Mutations in a nanobody against a Nitrososphaerota protein

Target sequence: MDPKVEKLFQGKNLIFIATINTDGSPQLTPVWGNYTDNHILINTAEGRIKHRNVKNDPRVAVSVVEHDNPLNMTTIQGKVIEIIPDYDYLHANKLTKQYMGISEYPFKRENEKRIIFKIKPEKIFVMPEIR

Starting nanobody sequence: DVQLVESGGGSVQAGGSLRLSCAASGRTFSAYDMAWFRQAPGKEREFVVAIIRSEGRISYADSVKGRFTISVDNAKDTVYLQMNSLKPEDTAVYYCAAFLRGDDGPVIALYWGLGTQVTVSS

Modelled complex:
């Protein structure tokens, strides 16, 4: 992946993920995530609408925009190829450090199971870079 | 955005009490989840307590549960932290935070105060 696109996933930039509802309508939600090993990893929980949606139809779209430079953005079409349990909040903690600078996820819930969408990018749009 | 100013810090002997205040200015104070964090010298900033308005609950770190109480006054746009039975290990700079979370728990907006020092001597 283009290093400029990878850098957007390494900062504090919110990721917006679109999933497909059972009736075909779009669902769009903000999430935390990162990029590693040519995949986008987003963190969510079991039982969310997006969880049901990707089990039925793995097609997703992802957008990230640099907070202080909206011309530095990417839009990616791809598929969720794996749903991974976030055991011991390992991924959530990594993202908490990335987005908040704190090593432990502060919003743990007793009956909530965190999960990770592993997304394979298929089509990538990048705006021209402006300095 | 929102600006946060903490006050009420100081020095106290172990077993004592302090009440911290966090005055918020800016838009829509009542829409934010509010939290307190603290940072002791040489340590990472750690979670103390949050009022998670979006879920109607309060979450305390185990180390302060039963001793600290968070509350809000929406009319004054102010968050309070009542700290009782203070211990030397509670010594830290205490930071107020305001944040919005998405359904999945990501913090989508985060504002920090400047911090107020709390020192607990034995």
């Amino acid at each position: 992946m283009d290093p400029k696109v990878e850098k957007l996933f390494q900062g504090k930039n919110l990721i917006f993920i679109a999933t497909i509802n059972t009736d075909g309508s779009p669902q769009l939600t903000p999430v935390w995530g990162n990029y590693t090993d040519n995949h986008i990893l987003i963190n969510t929980a079991e039982g969310r609408i997006k969880h049901r949606n990707v089990k039925n139809d793995p097609r997703v779209a992802v957008s990230v925009v640099e907070h202080d430079n909206p011309l530095n953005m990417t839009t990616i079409q791809g598929k969720v190829i794996e749903i991974i349990p976030d055991y011991d909040y390992l991924h959530a903690n990594k993202l908490t450090k990335q987005y908040m600078g704190i090593s432990e996820y502060p919003f743990k819930r007793e009956n909530e199971k965190r999960i990770i969408f592993k997304i394979k990018p298929e089509k990538i749009f990048v705006m021209p870079e402006i300095r | 955005d929102v600006q946060l100013v903490e006050s009420g810090g100081g020095s106290v002997q172990a077993g004592g009490s302090l009440r911290l205040s966090c005055a918020a200015s800016g838009r829509t104070f009542s829409a934010y989840d509010m939290a307190w964090f603290r940072q002791a010298p040489g340590k990472e900033r750690e979670f103390v307590v949050a009022i998670i308005r979006s879920e109607g609950r309060i979450s305390y770190a185990d180390s302060v549960k039963g001793r600290f109480t968070i509350s809000v006054d929406n009319a004054k746009d102010t968050v309070y932290l009542q700290m009782n039975s203070l211990k030397p290990e509670d010594t830290a700079v205490y930071y107020c935070a305001a944040f919005l979370r998405g359904d999945d728990g990501p913090v989508i907006a985060l504002y920090w105060g400047l911090g107020t020092q709390v020192t607990v001597s034995s």

The target was a pyridoxamine 5'-phosphate oxidase N-terminal domain-containing protein from Nitrososphaerota. Its site combined a nonpolar surface (Leu14, Pro30, Val31, Trp32), a polar, basic patch (Thr44, Arg48, Lys50, Arg114), and a helix and loop running from Lys97 through Phe107 to Arg109. The binder, a 122-residue VHH, reached all three with CDR3, while its CDR2 and framework met the helix-and-loop stretch.

All structures and binding effects here were computed, not measured, and may be mistaken. Numbering is sequential along each chain and follows no antibody scheme. Each candidate was built from and compared with the reference, the best design so far, initially the starting nanobody.

The first candidate carried L110R in CDR3, where Leu110 had rested against target Met100. Predicted binding was about the same, and the reference stayed. Arg110 found no steady partner and binder Glu44 lost a hydrogen bond to target Ser103, while binder Arg57 gained contacts with target Phe107 and Arg109. The leucine's packing seemed either dispensable or compensated for.

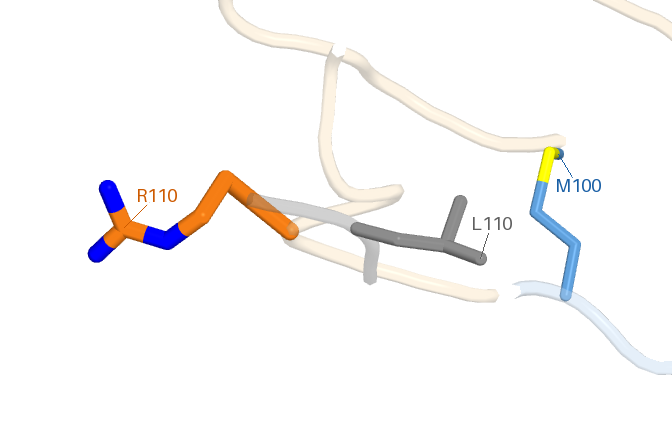
L110R beside target Met100, with the old side chain in gray, the new one in orange and the target in blue. The close-ups each come from a single predicted structure, whose polar contacts are dashed; a bond that most other predictions lack is treated as absent in the text.

R57Q replaced a CDR2 arginine whose positive charge had sat close to that of target Arg109. The predicted effect was negative, and the mutation was dropped. Gln57 only grazed that arginine. Any relief of repulsion was perhaps outweighed by losing a long side chain able to reach the target loop.

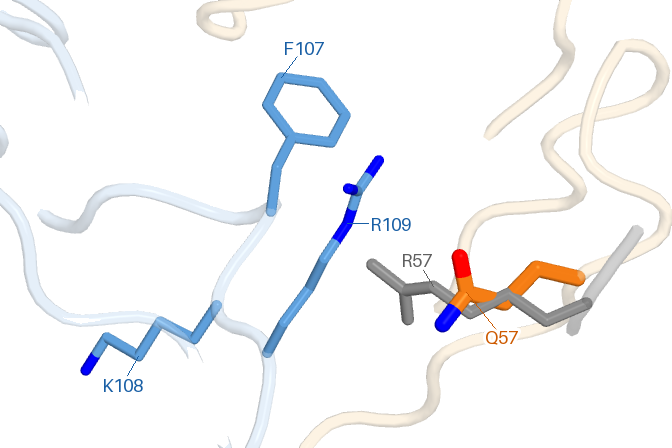
R57Q with target Phe107, Lys108 and Arg109.

In CDR3, F99R exchanged a ring that had packed against target Phe107. By the model, this candidate was far less likely to bind. It could not be placed reliably on the target, so its contacts were unknown. A flexible, charged side chain was probably a poor substitute in an aromatic contact.

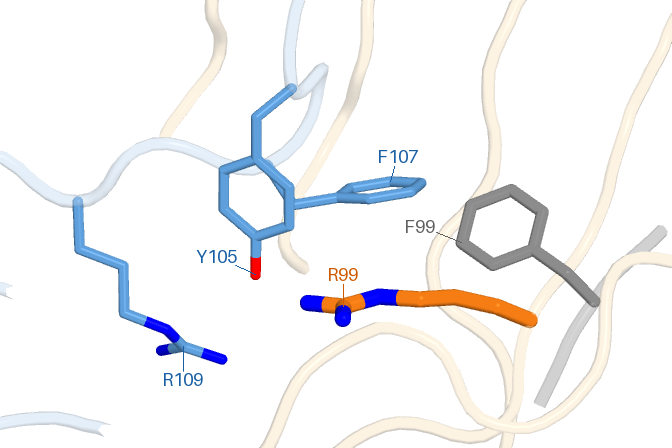
F99R with target Tyr105, Phe107 and Arg109.

F99W, D104L and G105S came together in CDR3. Phe99 had met target Phe107, and Gly105 had brushed target Tyr105. Asp104 had formed salt bridges with target Arg48 and Lys50, and hydrogen bonds to target Thr44 and, through its own backbone, Arg114. Predicted affinity was much lower, leaving the reference unchanged. No trustworthy pose emerged. The larger ring, a leucine in a polar patch or lost glycine flexibility could each have contributed.

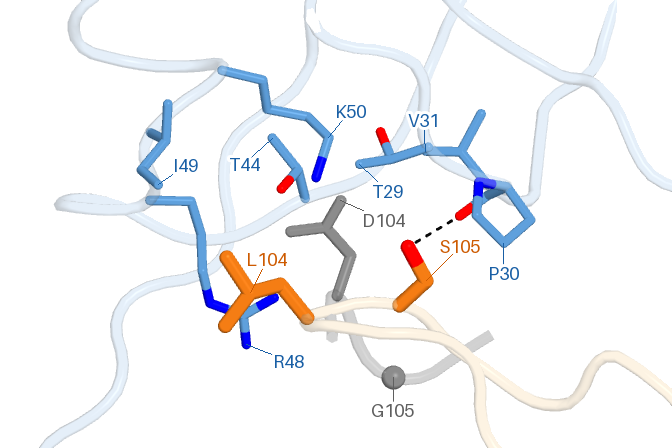
D104L and G105S near target Pro30, Val31, Thr44, Arg48 and Lys50.

Another CDR3 candidate combined D104W, P106R and V107L. Asp104 had engaged the basic patch, and Pro106 had lain against target Val31 and Trp32. Val107 had touched target Trp32, Met100 and Phe107, with a backbone hydrogen bond to the tryptophan. The predicted effect was strongly negative, and none of the three was kept. The binding arrangement was again uncertain. Three larger side chains may have overcrowded the loop, but none could be singled out.

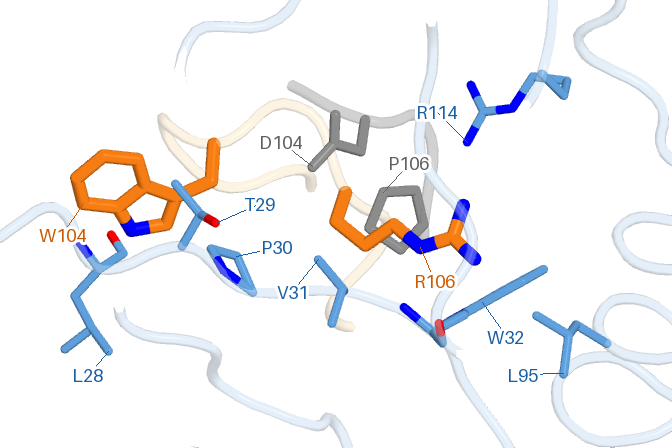
D104W and P106R laid onto the earlier design's pose, near target Pro30, Val31, Trp32 and Arg114.

D104G removed the side chain that had bonded to target Thr44, Arg48 and Lys50. By the model, the candidate was about as likely to bind as the reference, which was retained. Gly104 only skimmed target Arg48 and Arg114. Binder Val107 lost its hydrogen bond to target Trp32 and binder Leu110 left target Met100, while binder Arg57 gained contacts with target Phe107 and Arg109. The salt bridges may have offered little net benefit here, since charged groups give up favorable contacts with water to pair.

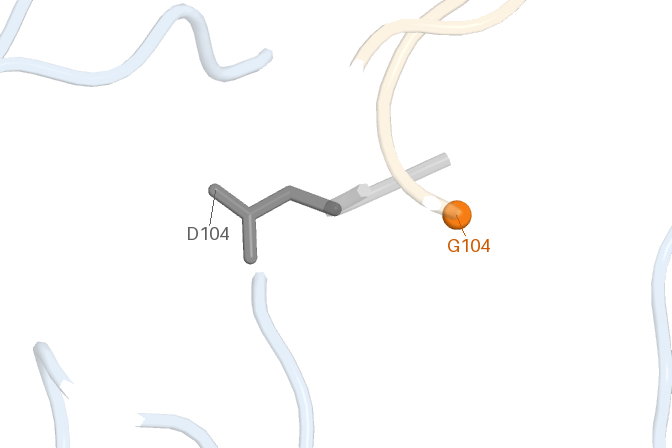
D104G, with the old binder laid onto the new pose and no target residue near enough to draw.

F99H, D103N and I108F were then combined in CDR3. Phe99 had contacted target Phe107, Asp103 had scarcely reached target Arg48, and Ile108 had sat against target Leu14 and Pro30. Predicted binding was weaker, and the set was discarded. In a shifted pose, His99 still met target Phe107 and hydrogen-bonded to target Arg109, Asn103 had no steady partner, and Phe108 touched target Leu14 and Tyr99. Target Arg109 traded its salt bridge with binder Glu55 for one with binder Asp33. The new contacts apparently did not repay the rearrangement.

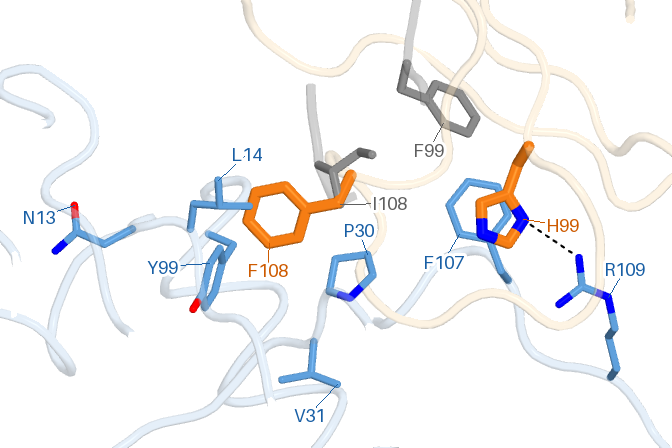
I108F and F99H with target Leu14, Pro30, Tyr99, Phe107 and Arg109.

P106I changed the CDR3 proline lying on target Val31 and Trp32. Predicted affinity hardly moved, so the proline stayed. Ile106 kept both contacts and added target Pro30. This nonpolar surface seemed to accept the branched side chain without rewarding the extra contact.

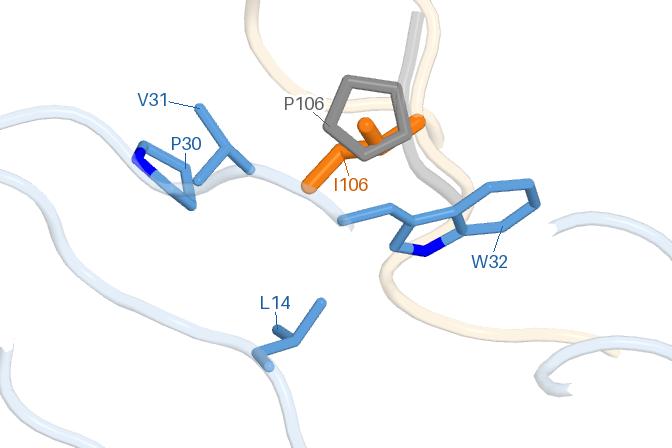
P106I with target Leu14, Pro30, Val31 and Trp32.

In CDR2, E55L replaced a glutamate that had packed against target Arg109 and formed a salt bridge with it. The model rated this candidate less likely to bind. Leu55 preserved the packing but could not pair with the charge, and binder Arg101 now lay near that same arginine. Contacts with target Leu14, Met100 and Ser103 were also lost. The acid probably helped balance a crowd of positive charges, and it was retained.

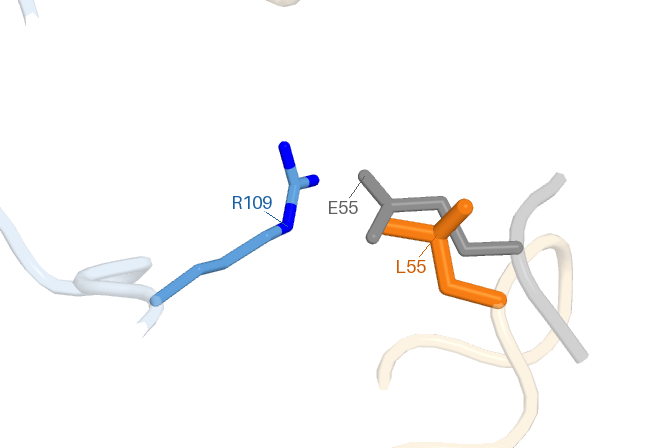
E55L beside target Arg109.

R101N, D104Q and I108Y altered three CDR3 contacts: Arg101 with target Phe107, Asp104 with the basic patch, and Ile108 with target Leu14 and Pro30. Predicted affinity was lower, and the reference stood. The pose moved, leaving Asn101 in faint contact with target Arg109 and both Gln104 and Tyr108 without steady partners. The loop seemed to have lost its seating, though the mutation responsible was unclear.

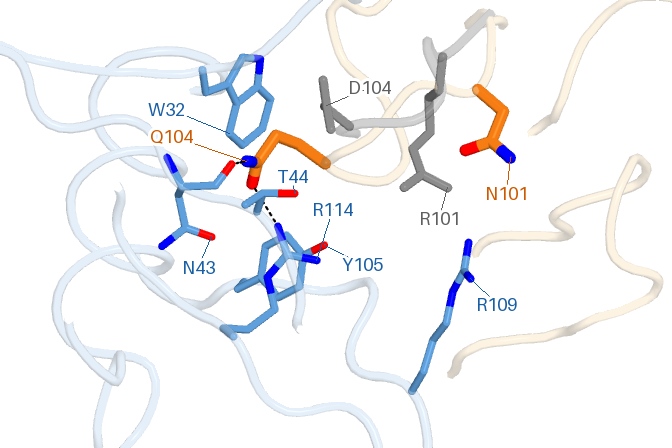
D104Q and R101N, with the old binder laid onto the new pose, near target Trp32, Thr44, Tyr105, Arg109 and Arg114.

I108L moved the branch point of the side chain resting on target Leu14 and Pro30. Predicted binding was stronger, and this candidate became the reference. Leu108 itself held no steady contact. In the framework, binder Phe37 gained packing with target Met100, and binder Glu44 reached target Ile102 and the backbone of target Ser103. Meanwhile binder Arg101 left target Phe107, and binder Pro106 left target Val31 and Trp32. The loop may have settled differently, but the contacts did not clearly explain the gain.

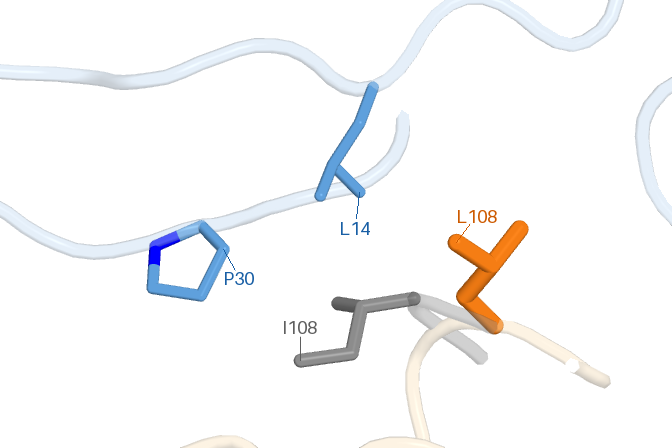
I108L with target Leu14 and Pro30.

On that background, D104S shortened the aspartate, which had still bonded to target Thr44, Arg48 and Lys50. The predicted effect was negative, so the reference kept Asp104. Ser104 hydrogen-bonded to target Thr44 and Lys50 and, through its backbone, to target Arg114, while binder Asp103 took up a salt bridge with target Arg48. However, binder Phe37 lost its packing with target Met100, as did binder Glu44 with target Ile102 and Ser103. Since glycine had been tolerated earlier, these distant losses may have mattered more than the missing charge.

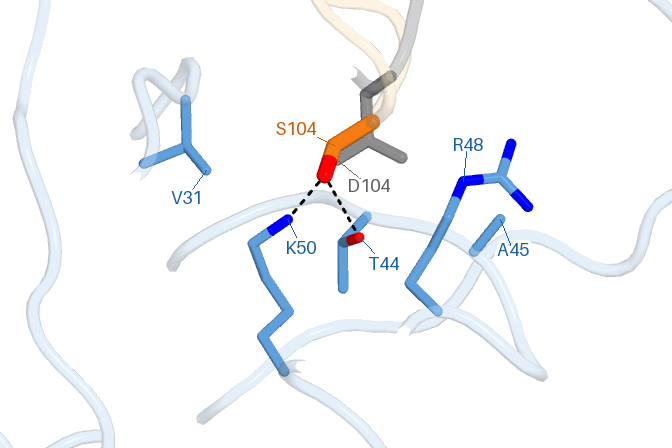
D104S with target Thr44, Arg48 and Lys50.

The next candidate joined D33S, D104S and P106A. Asp33 in CDR1 had made no steady contact, Asp104 had held the basic patch, and Pro106 had touched target Phe107 in this reference. Predicted affinity was higher, and all three mutations joined I108L in the new reference. Ser33 had no steady partner, Ser104 made the same bonds as in the previous candidate, and Ala106 lay against target Val31 and Trp32. Binder Arg101 returned to target Phe107 and bonded to target Tyr105, while binder Glu44 lost some contacts. Because D104S alone had been unfavorable, the benefit presumably depended on D33S, P106A or both, perhaps through a change in loop shape.

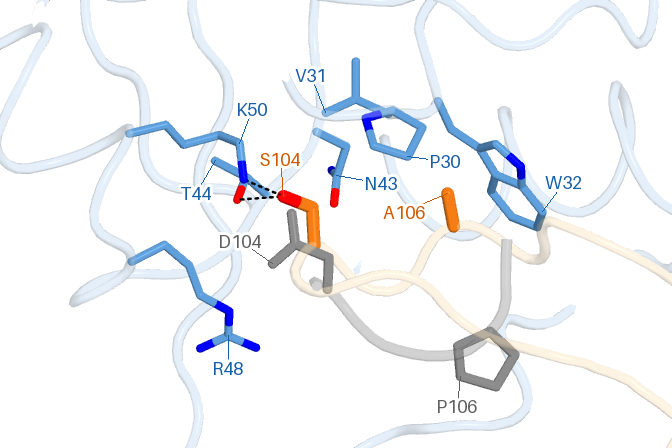
D104S and P106A with target Val31, Trp32, Thr44, Arg48 and Lys50.

A106L enlarged the alanine that had fitted against target Val31 and Trp32. Predicted binding was far weaker, and the alanine stayed. Leu106 kept target Trp32 but left Val31 for the target's Asn43, Tyr105 and Arg114, and binder Arg101 lost its hold on target Tyr105 and Phe107. Isoleucine had been tolerated here in the starting design, so size alone was an unlikely cause. Leucine's shape in this altered loop may have pushed it among more polar neighbors and displaced other contacts.

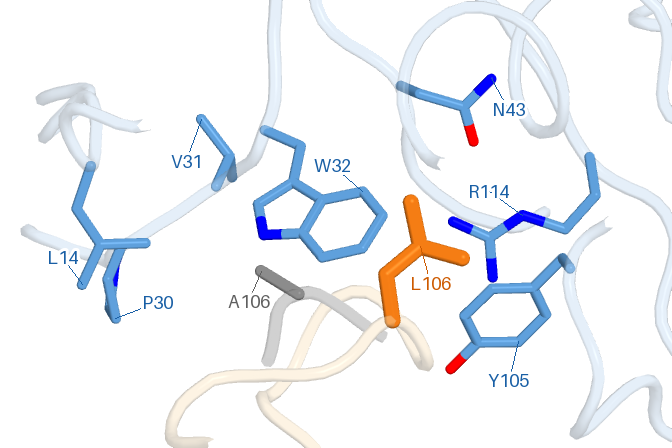
A106L with target Val31, Trp32, Asn43, Tyr105 and Arg114.

R101L replaced the CDR3 arginine that had hydrogen-bonded to target Tyr105, leaned on target Phe107 and sat near the like charge of target Arg114. By the model, this candidate was more likely to bind, and it became the reference. Leu101 stayed on target Phe107, now joined by binder Phe47 and Ala50, and the backbone of binder Gly105 bonded to target Tyr105. Leucine probably preserved the useful nonpolar contact while removing a repulsion.

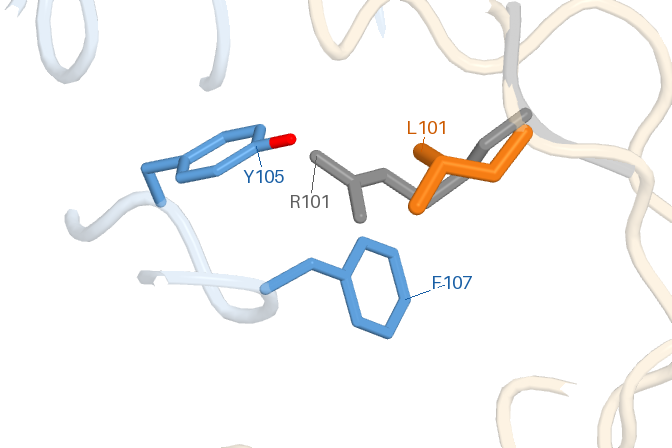
R101L with target Tyr105 and Phe107.

F99W, this time alone, enlarged the ring packed against target Phe107. Predicted affinity was far lower, and the mutation was dropped. Trp99 still touched that phenylalanine, but binder Phe47, Ala50 and Ile52 all lost contact with it. The bulkier indole likely kept the target's ring from nestling among them.

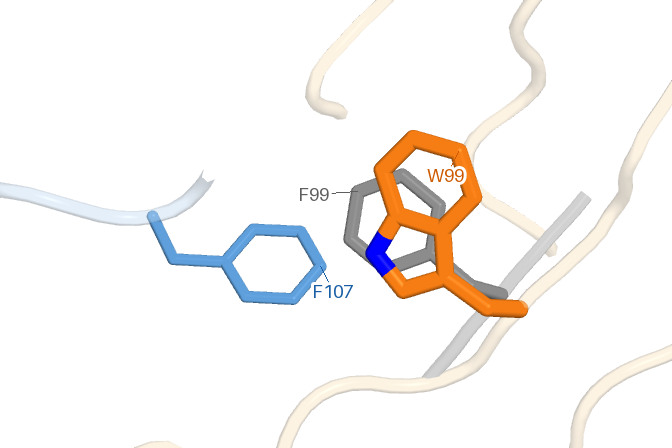
F99W beside target Phe107.

The best design overall was the R101L candidate, carrying D33S, R101L, D104S, P106A and I108L. Its predicted binding was far stronger than that of the starting nanobody, and its interface was modelled with confidence.

Final nanobody sequence: DVQLVESGGGSVQAGGSLRLSCAASGRTFSAYSMAWFRQAPGKEREFVVAIIRSEGRISYADSVKGRFTISVDNAKDTVYLQMNSLKPEDTAVYYCAAFLLGDSGAVLALYWGLGTQVTVSS

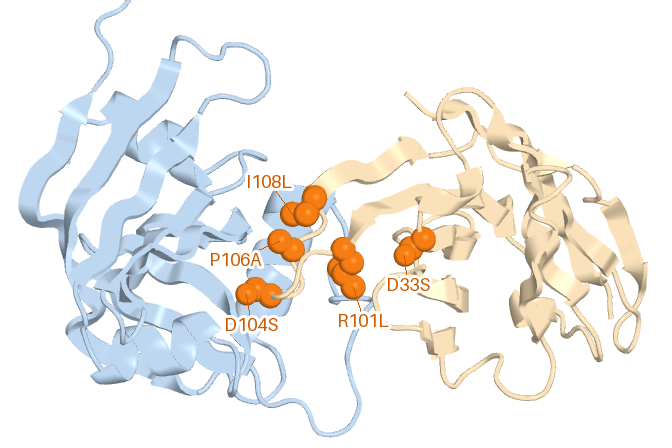
The whole final complex, with the target in pale blue, the binder in pale orange and side chains that differ from the start as orange spheres.

Taken together, the predictions favored a snug nonpolar pocket around target Phe107, built from binder Phe47, Ala50, Ile52, Phe99, Leu101 and Val107. Beside target Arg109, they favored the binder's acidic Glu55 and long Arg57, which in the final model hydrogen-bonded to the target loop's backbone. Binder Ala106 and Leu108 covered the nonpolar surface from target Leu14 to Trp32. The basic patch was met by salt bridges from binder Asp103 and hydrogen bonds from binder Ser104, a serine favored only in company with D33S and P106A. The framework added aromatic packing on target Ile102 through Phe37 and Trp112, and a salt bridge to target Lys97 through Glu44.

In the binder, the predictions argued against arginine or tryptophan at 99, leucine at 55 or 106, and glutamine at 57. They also disfavored the combinations that put larger residues at 104 or aromatic ones at 108, although those mutations were never examined alone.